# Questions on a minibinder for a MalT-like TPR region domain-containing protein

The target is a MalT-like TPR region domain-containing protein from Planctomycetaceae.

Target sequence: MALDSTADYELYSRRSALKLQGRFAEAIPIQQQILESAQQTGHVVDVSNAWNMLSHLFQQNGQLAEAEEAARHALTTYANGIQPQVETLATYEMKLAMILAEQRRYKEAVHFGELALEHFSPFHDPEDDFLKARASDLEMMKRHCDRLNDAAT

Starting binder sequence: MPVDDPLLDDYRESPFLSPREFAFVVELAIREGSEEAKPIVERAIARMAGDDDPDFLKAAARFRRSQR

Here is the predicted structure of the unmutated complex.
Amino acid sequence: MALDSTADYELYSRRSALKLQGRFAEAIPIQQQILESAQQTGHVVDVSNAWNMLSHLFQQNGQLAEAEEAARHALTTYANGIQPQVETLATYEMKLAMILAEQRRYKEAVHFGELALEHFSPFHDPEDDFLKARASDLEMMKRHCDRLNDAAT
Amino acid sequence: MPVDDPLLDDYRESPFLSPREFAFVVELAIREGSEEAKPIVERAIARMAGDDDPDFLKAAARFRRSQR
């Protein structure tokens, strides 16, 4: 195994324990260490998933600008990989869409939400609860986007 | 394993694991005997279609042998 499995495992386990307890601010520096370690290994998927978890922790800690930046890094890192899987890409796109929606940037959120739903669709039944939930999230973003556009005109 | 590792909480519902995450969950399933880790590994293997990562493939083969 190319990893230092003992030291790396302890970082991931401790990060998860803090996250489970809602101690997001304490989990963030550990996740930054995980990201730095992943960047040293050079494996693109370890890096993209490390960015995505960092984005989630920033989001939960109310640091939406930092969450957005990390989510964009996760998406671009994964998308530039050798053989990106479309359903995995959709996961990163949806995380970014939700973070943008929390910032009330609904036009941008709709863009990434539509990409995510398009990429999820081939892998799910149309009546799948997962797909329905993502479609509901997207519909809410679209409704807010329409209100803001109307107000601006 | 007598107590579920909090690591598994992050991956219980995840459709996707990175190579490091997969390796950690496989070790929990094999060495710790975690019954919670096993379905997570099985789902990750099912989603590896077309993935040629040798560390993924080796760890997947180790898991399959341990489950005979």

Every structure, contact and outcome described here is a computer prediction, not a laboratory measurement.

1. What happens when the starting design takes D5E + L28Y? The binder's Asp5, in the loop before its first helix, hydrogen-bonds with the target's Tyr9 and Ser13, while Leu28, on the second helix, only grazes Tyr9. The modelled interaction gets much weaker, so the starting design remains the current lead. Neither Glu5 nor Tyr28 keeps a steady contact with the target. Glu has the same charge as Asp but is longer, so position 5 may have little tolerance for extra length, though the two edits are not separated.

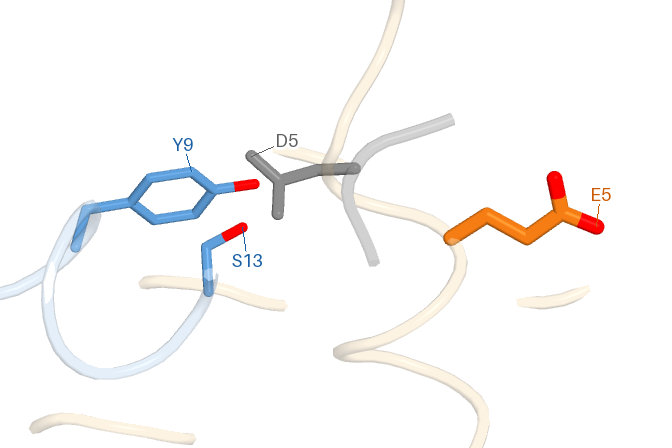
Close-up of D5E, with the old side chain in gray, the new one in orange and the target's Tyr9 and Ser13 in blue. In every panel, a dashed line is a polar contact in that particular model; some don't hold up in repeat predictions, and the text doesn't count them.

2. Can the current lead take L7I + S18A? Leu7, on the binder's first helix, rests against the target's Tyr9 and Tyr12. Ser18, in the loop before the second helix, touches Val45, Asp46 and Asn49 and also hydrogen-bonds with Asp46. Predicted affinity is lower, and the edits are dropped. Ile7 keeps both tyrosines and Ala18 keeps its packing, but the hydrogen bond to Asp46 is gone. Losing that polar partner may contribute; nearby, Asp10 and Tyr11 also lose contacts, so the blame cannot be assigned.

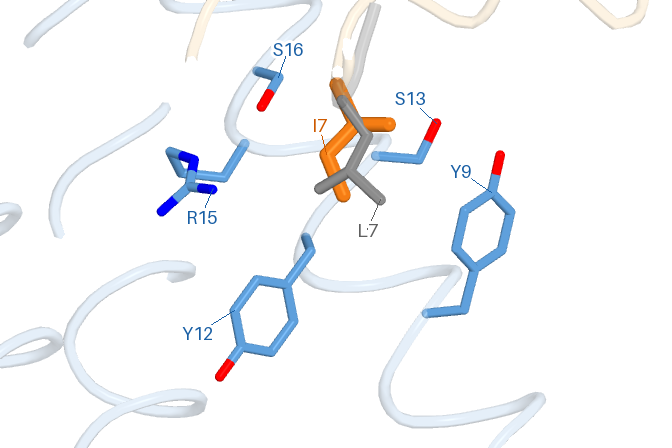
Close-up of L7I, with the target's Tyr9, Tyr12, Ser13, Arg15 and Ser16.

3. What does R20Q + L28M do to the current lead? Arg20, on the second helix, forms a salt bridge with the target's Asp8, hydrogen-bonds with Ser37 and packs on Leu3, Tyr12 and Asp46; its backbone also hydrogen-bonds with Asp46. Leu28 makes only slight contact with Tyr9. The result is a large predicted loss, and the lead stands. The model no longer places the binder with confidence, so there are no new contacts to trust. Gln is polar but uncharged and cannot replace the salt bridge, which is a likely part of the trouble.

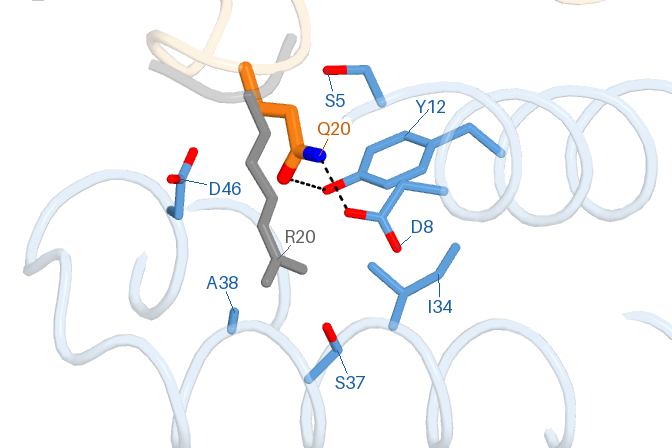
Close-up of R20Q, with the target's Ser5, Asp8, Tyr12, Ile34, Ser37, Ala38 and Asp46.

4. How does the current lead respond to F16Q + R20W + E27V? Phe16, in the loop between the first two helices, packs on the target's Val45, Asn49 and Thr88. Arg20 holds the contacts just described, and Glu27, on the second helix, has no steady partner. Predicted affinity falls a long way, and none of the three edits is kept. Once again the binding pose is too uncertain to read contacts from. Trp is large but uncharged, so it cannot pair with Asp8 as Arg does; the loss of an aromatic ring at position 16 may matter as well.

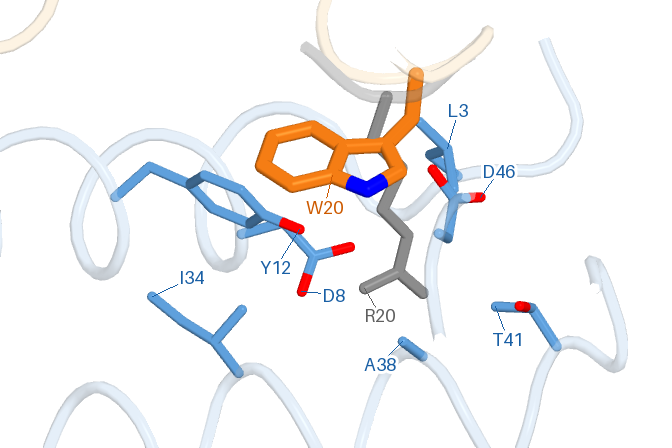
Close-up of R20W, with the variant laid onto the earlier design's pose, near the target's Leu3, Asp8, Tyr12, Ile34, Ala38, Thr41 and Asp46.

5. Would F16Y + F24I + A49L suit the current lead? Phe16 sits against the target's Val45, Asn49 and Thr88. Phe24, on the second helix, packs on Asp8, Tyr9 and Tyr12, and Ala49, in a loop, touches nothing steadily. The modelled interaction gets weaker, and the lead is unchanged. Tyr16 gains a hydrogen bond with Asn49 but gives up Val45; Ile24 gives up Asp8; Leu49 finds no partner. Ile is smaller than Phe and has no ring, which may leave the tyrosines less well covered, but three edits came together.

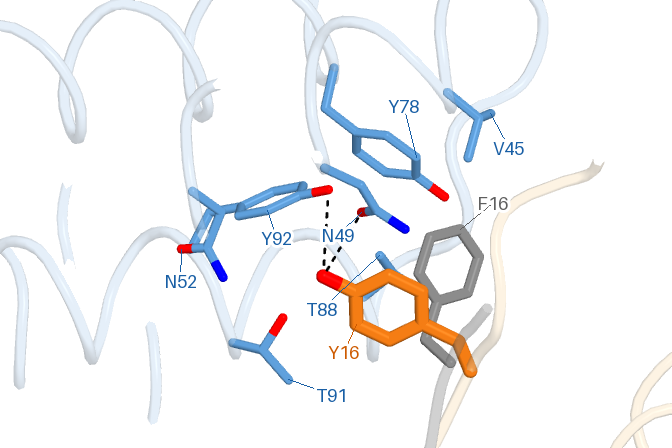
Close-up of F16Y, with the target's Val45, Asn49, Asn52, Tyr78, Thr88, Thr91 and Tyr92.

6. What if F24I returns with a different companion, as F24I + R47N? In the current lead, Phe24 packs on the target's Asp8, Tyr9 and Tyr12, and Arg47, in a loop, forms a salt bridge with Glu87. This trial brings a predicted loss, so both edits are set aside. Ile24 still reaches all three of its neighbors, whereas Asn47 has no steady contact, and Asp5 loses its hydrogen bond with Ser13. Asn carries no charge to pair with Glu87, a plausible cause that the shared trial cannot confirm.

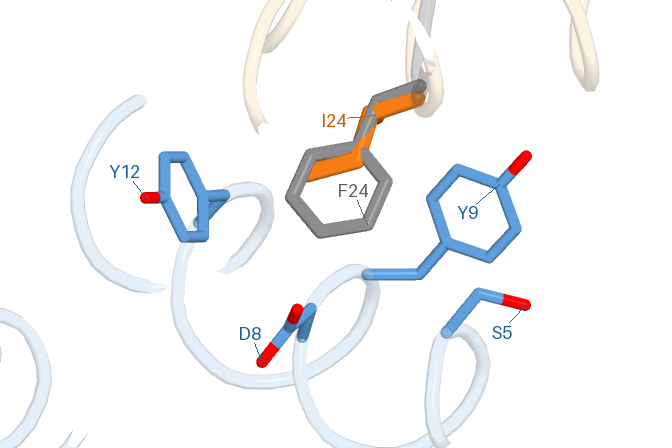
Close-up of F24I, with the target's Ser5, Asp8, Tyr9 and Tyr12.

7. Now take L7R + P19V + E21V: does the current lead hold up? Leu7 packs on the target's Tyr9 and Tyr12. Pro19, at the start of the second helix, packs on His43 and Val45, and nearby Glu21 both touches and hydrogen-bonds with Asn49. The modelled interaction becomes far weaker, and the lead stays put. No reliable pose emerges, so individual contacts cannot be compared. One likely strain is a charged Arg in place of a greasy Leu beside two aromatic rings, while Val21 cannot make Glu21's side-chain hydrogen bond.

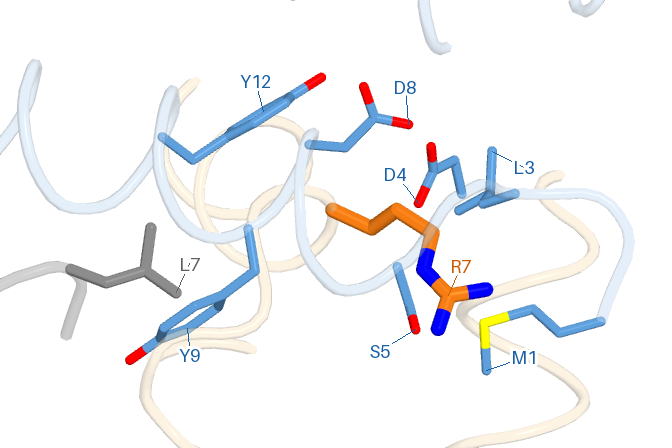
Close-up of L7R, with the variant laid onto the earlier design's pose, near the target's Met1, Leu3, Asp4, Ser5, Asp8, Tyr9 and Tyr12.

8. What becomes of the current lead with a tyrosine at two sites, L7Y + R20Y? Leu7 packs on the target's Tyr9 and Tyr12, and Arg20 combines its salt bridge with Asp8 with contacts to Leu3, Tyr12, Ser37 and Asp46. Predicted affinity is much lower, and neither edit is carried forward. The model does not commit to a placement. Tyr can pack and hydrogen-bond but normally carries no positive charge, so the lost pairing with Asp8 is a reasonable suspect, with the bulkier residue at position 7 another.

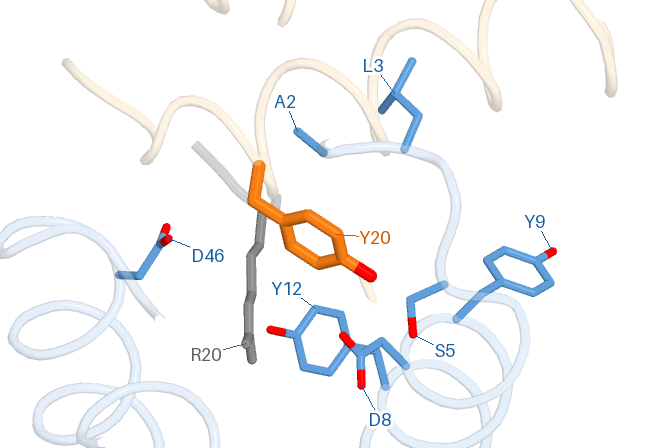
Close-up of R20Y, with the target's Ala2, Leu3, Ser5, Asp8, Tyr9, Tyr12 and Asp46.

9. What does A23R + E32N change? Ala23, on the second helix, packs on the target's Met1, and Glu32, farther along that helix, has no steady contact. Predicted affinity is higher, so this pair joins the design and makes a new current lead. Arg23 forms a salt bridge with Asp4, while Asn32 touches nothing steadily. Opposite charges attract, which makes Arg23 the likelier contributor, though E32N is not tested alone. Phe16 loses its contact with Val45 along the way.

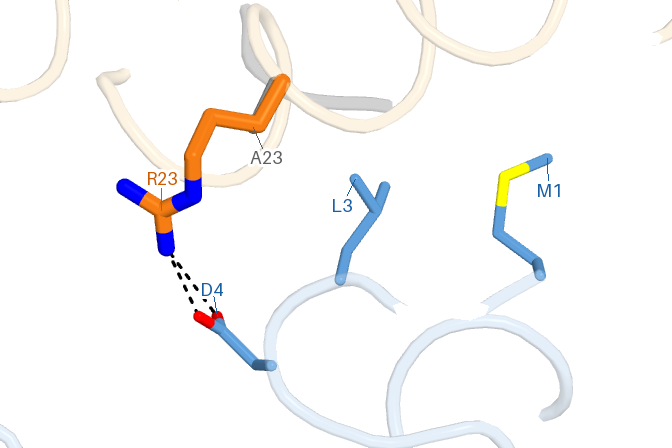
Close-up of A23R, with the target's Met1, Leu3 and Asp4.

10. Can the new current lead accept D5Q + L17F? Asp5 hydrogen-bonds with the target's Tyr9 and Ser13, and Leu17, in the loop beside Phe16, brushes Asn49. The outcome is a large predicted loss, and the edits go no further. Gln5 has no steady contact, and Phe17 makes only light contact with Val45 and Asn49. Gln is longer than Asp and uncharged, so it may fail to replace the acid at this site. Arg20 gains a hydrogen bond with Thr41 but loses one to Ser37's backbone.

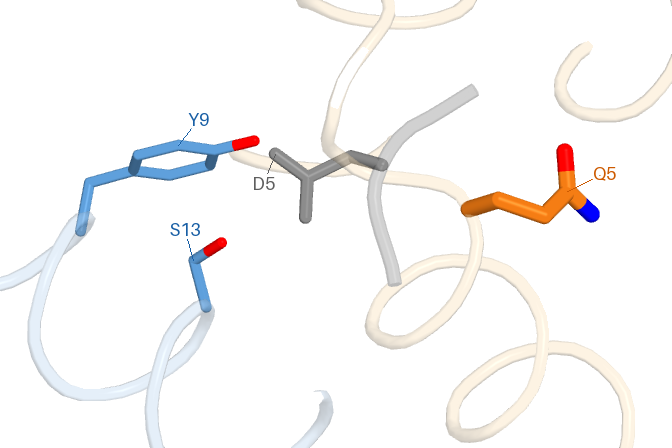
Close-up of D5Q, with the target's Tyr9 and Ser13.

11. Does V3R + L28I shift the current lead? Val3, in the binder's leading loop, has no steady contact, and Leu28 only skims the target's Tyr9. The modelled interaction is essentially unchanged, and the lead stays as it was. Arg3 also finds no partner, while Ile28 now packs on Tyr9. Leu7 gains a contact with Ser13 and Phe16 loses one with Thr91. These small changes may offset one another, but the contacts do not settle it.

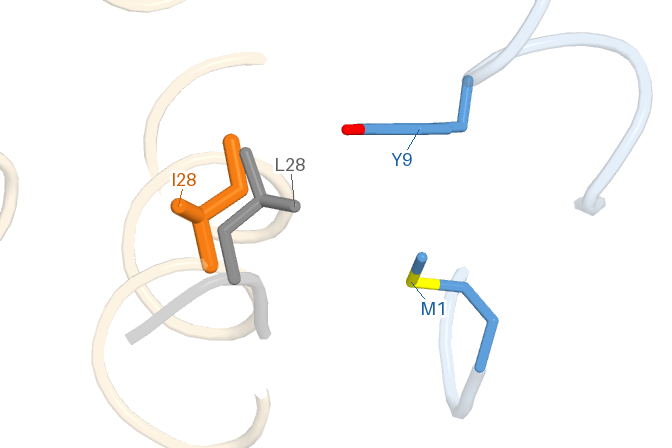
Close-up of L28I, with the target's Met1 and Tyr9.

12. What follows from three loop edits, M48S + A49P + D53S? In the current lead, Met48 and Ala49 have no steady contact, while Asp53 hydrogen-bonds with the target's His43. This trial yields a predicted gain, and all three edits enter the new current lead. Ser53 packs on His43 without the hydrogen bond, and Ser48 and Pro49 still touch nothing steadily. Arg20 gains a hydrogen bond with Thr41 and loses its packing on Tyr12. Proline stiffens a backbone, which might help this loop, but the contacts do not clearly explain the gain.

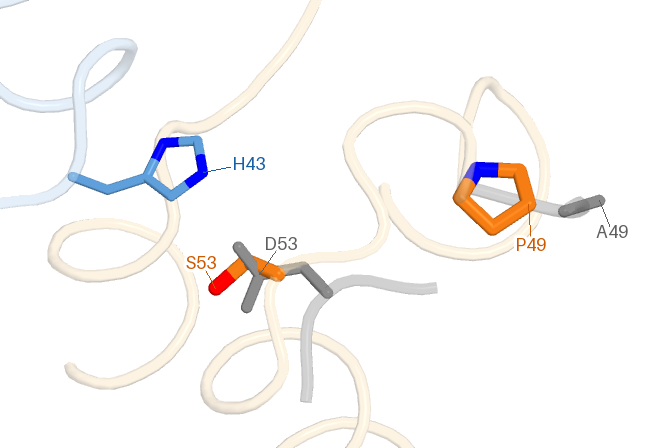
Close-up of D53S and A49P, with the target's His43.

13. How does L28I fare in this newer design, paired as L28I + A46V? Leu28 still makes only light contact with the target's Tyr9, and Ala46, on the third helix, has no steady contact. Predicted affinity is higher again, and both edits are carried into the current lead. Ile28 packs on Tyr9, Val46 touches nothing directly, and Pro49 now packs on Val45, Tyr78 and Thr88. The added nonpolar contact plausibly helps, but since Ile28 made no difference beside V3R, its own share remains open.

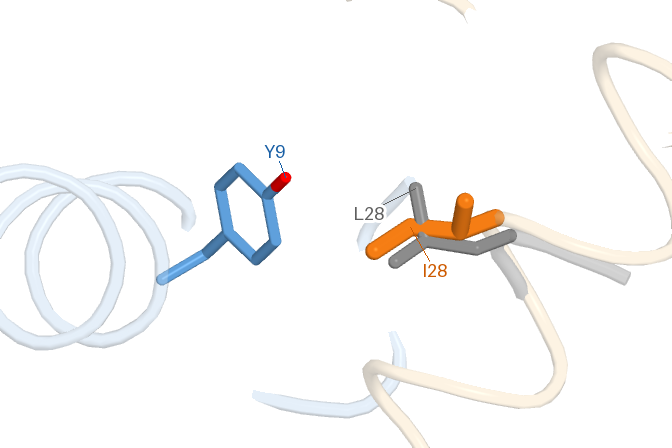
Close-up of L28I, with the target's Tyr9.

14. What happens to the current lead under E27R + I28Q + P49A? Glu27 has no steady contact, Ile28 packs on the target's Tyr9, and Pro49 packs on Val45, Tyr78 and Thr88. The modelled interaction gets far weaker, and the lead is kept. The pose is left unresolved, so new contacts cannot be read. Gln is more polar than Ile and Ala is smaller than Pro, so both swaps probably reduce nonpolar contact, but the trial does not say which edit matters most.

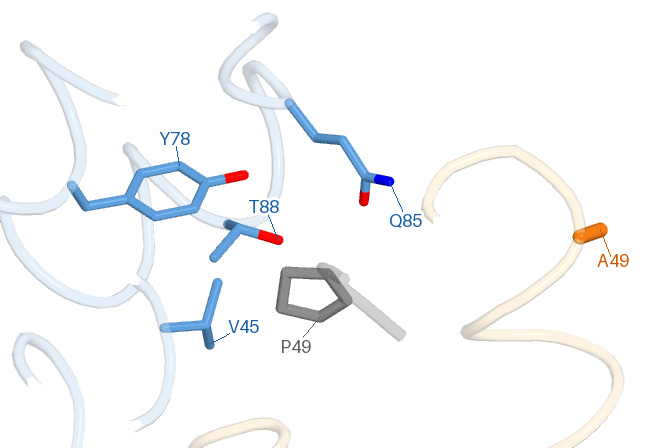
Close-up of P49A, with the variant laid onto the earlier design's pose, near the target's Val45, Tyr78, Gln85 and Thr88.

15. Could the current lead manage with smaller residues, F16G + R23A + P49A? Phe16 packs on the target's Asn49, Thr88 and Thr91, Arg23 forms a salt bridge with Asp4, and Pro49 packs on Val45, Tyr78 and Thr88. Predicted affinity drops sharply, and nothing is carried forward. Gly16 keeps only a hydrogen bond from its backbone to Asn49; Ala23 and Ala49 have no steady contacts. Removing a ring, a charge and a proline together likely strips away too much side-chain contact, with no way to rank the three.

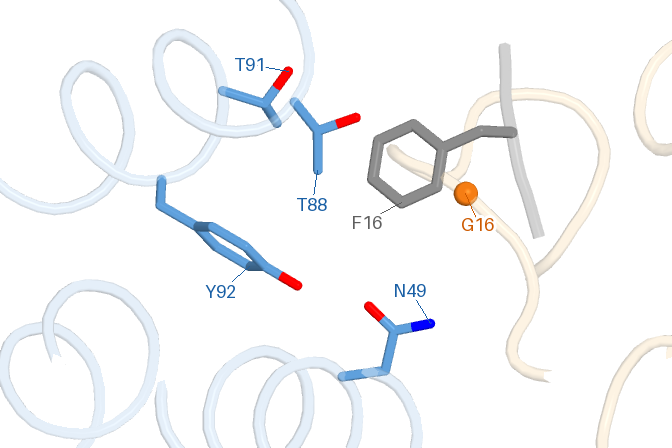
Close-up of F16G, with the target's Asn49, Thr88, Thr91 and Tyr92.

16. Does V3R + R68Q matter to the current lead? Val3 lies near the binder's start and Arg68 is its last residue; neither steadily touches the target. Predicted affinity stays about level, and the lead is not replaced. Arg3 and Gln68 also lack steady partners. With no contact before or after, even changes in charge at these ends seem to have little to act on.

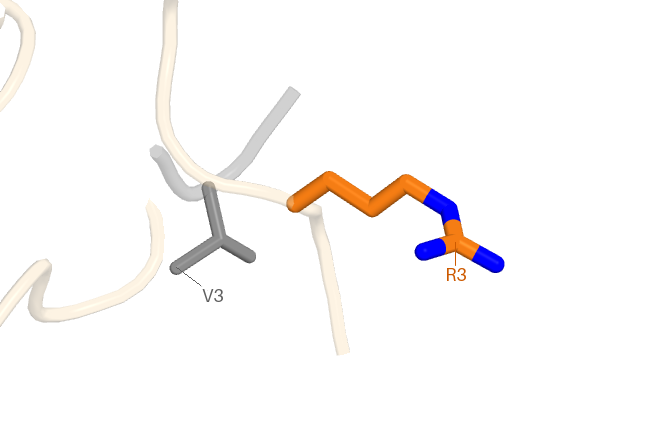
Close-up of V3R, with the old binder laid onto the new pose and no target residue close enough to be drawn.

17. What if the charge at position 20 is reversed, in L7F + R20E? In the current lead, Leu7 packs on the target's Tyr9, Tyr12 and Ser13. Arg20 forms salt bridges with Asp4 and Asp8, hydrogen-bonds with Ser37 and Thr41, and packs on Asp46, to which its backbone also hydrogen-bonds. A large predicted loss follows, and the lead remains. The model gives no dependable pose. Glu would face those aspartates with like charge, so repulsion is a likely factor, though L7F may add to the damage.

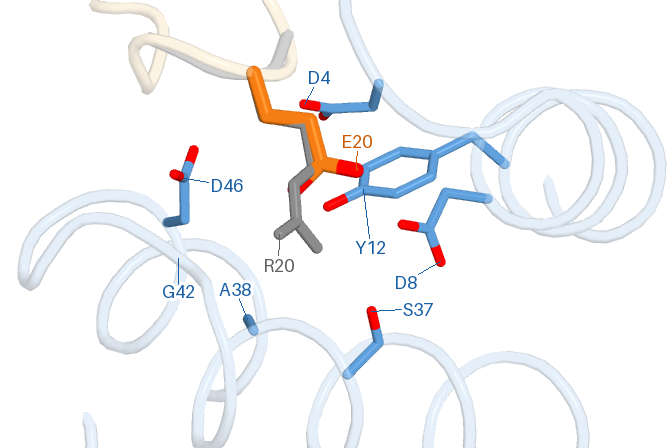
Close-up of R20E, with the variant laid onto the earlier design's pose, near the target's Asp4, Asp8, Tyr12, Ser37, Ala38, Gly42 and Asp46.

18. How does the current lead take F24I + E27M? Phe24 packs on the target's Asp8, Tyr9 and Tyr12, and Glu27 has no steady contact. The modelled interaction gets weaker, so the lead is left alone. Ile24 keeps the same three neighbors and Met27 newly packs on Tyr9. Arg23 gains a salt bridge with Asp8 as Arg20 loses its own, and Asp5 loses its hydrogen bond with Ser13. The smaller, ringless Ile may fill the site less well, but the contact changes are mixed.

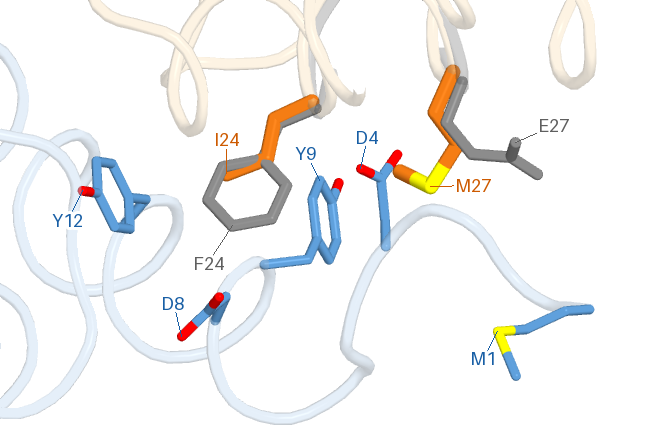
Close-up of F24I and E27M, with the target's Met1, Asp4, Asp8, Tyr9 and Tyr12.

The best design overall is the lead set in trial 13, which carries A23R + E32N + M48S + A49P + D53S + L28I + A46V. Its predicted affinity is far higher than that of the starting design.

Final binder sequence: MPVDDPLLDDYRESPFLSPREFRFVVEIAIRNGSEEAKPIVERAIVRSPGDDSPDFLKAAARFRRSQR

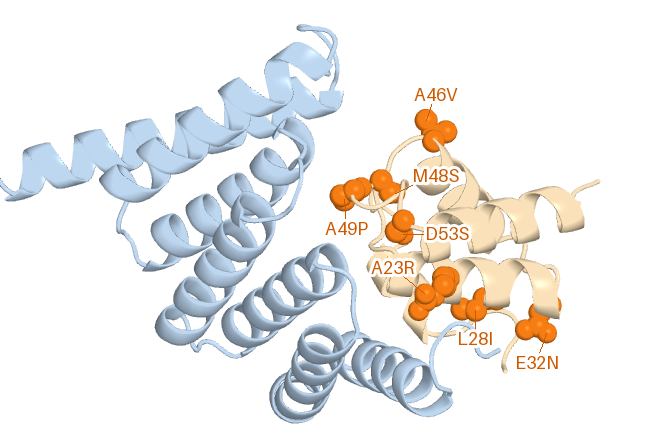
The whole final complex, with the target in pale blue, the binder in pale orange and the side chains that differ from the start as orange spheres.

What does this target want from a binder? The predictions favor positive charge facing its acidic patch, Asp4, Asp8 and Asp46. Arg20 is the clearest case: Gln, Trp, Tyr and Glu all came with large predicted losses, though always beside another edit. Arg23 appears to add to this, and Arg47 pairs with Glu87.

Around Tyr9 and Tyr12, the predictions favor nonpolar side chains: Leu at 7, Phe at 24 and Ile at 28. Every replacement tried at 7 and 24 came with a loss, but never alone, and Ile28 was neutral in one trial and part of a gain in another. Near Asn49 and Thr88, an aromatic Phe16 is favored over Tyr, Gln or Gly, and Pro49 looks useful once it packs there.

Asp5 seems to need to stay short and acidic, since both Glu and Gln lost its contacts with Tyr9 and Ser13. Ser18, Pro19 and Glu21 are also best kept, on thinner evidence. Asp10 pairs with the target's Arg15 and Lys19 but was never changed, so its importance is untested.

What is best avoided, then, is negative or uncharged residues at 20, charge or extra bulk at 7, and cutting back several contact residues at once. Positions without contacts, such as 3 and 68, appear to offer little either way.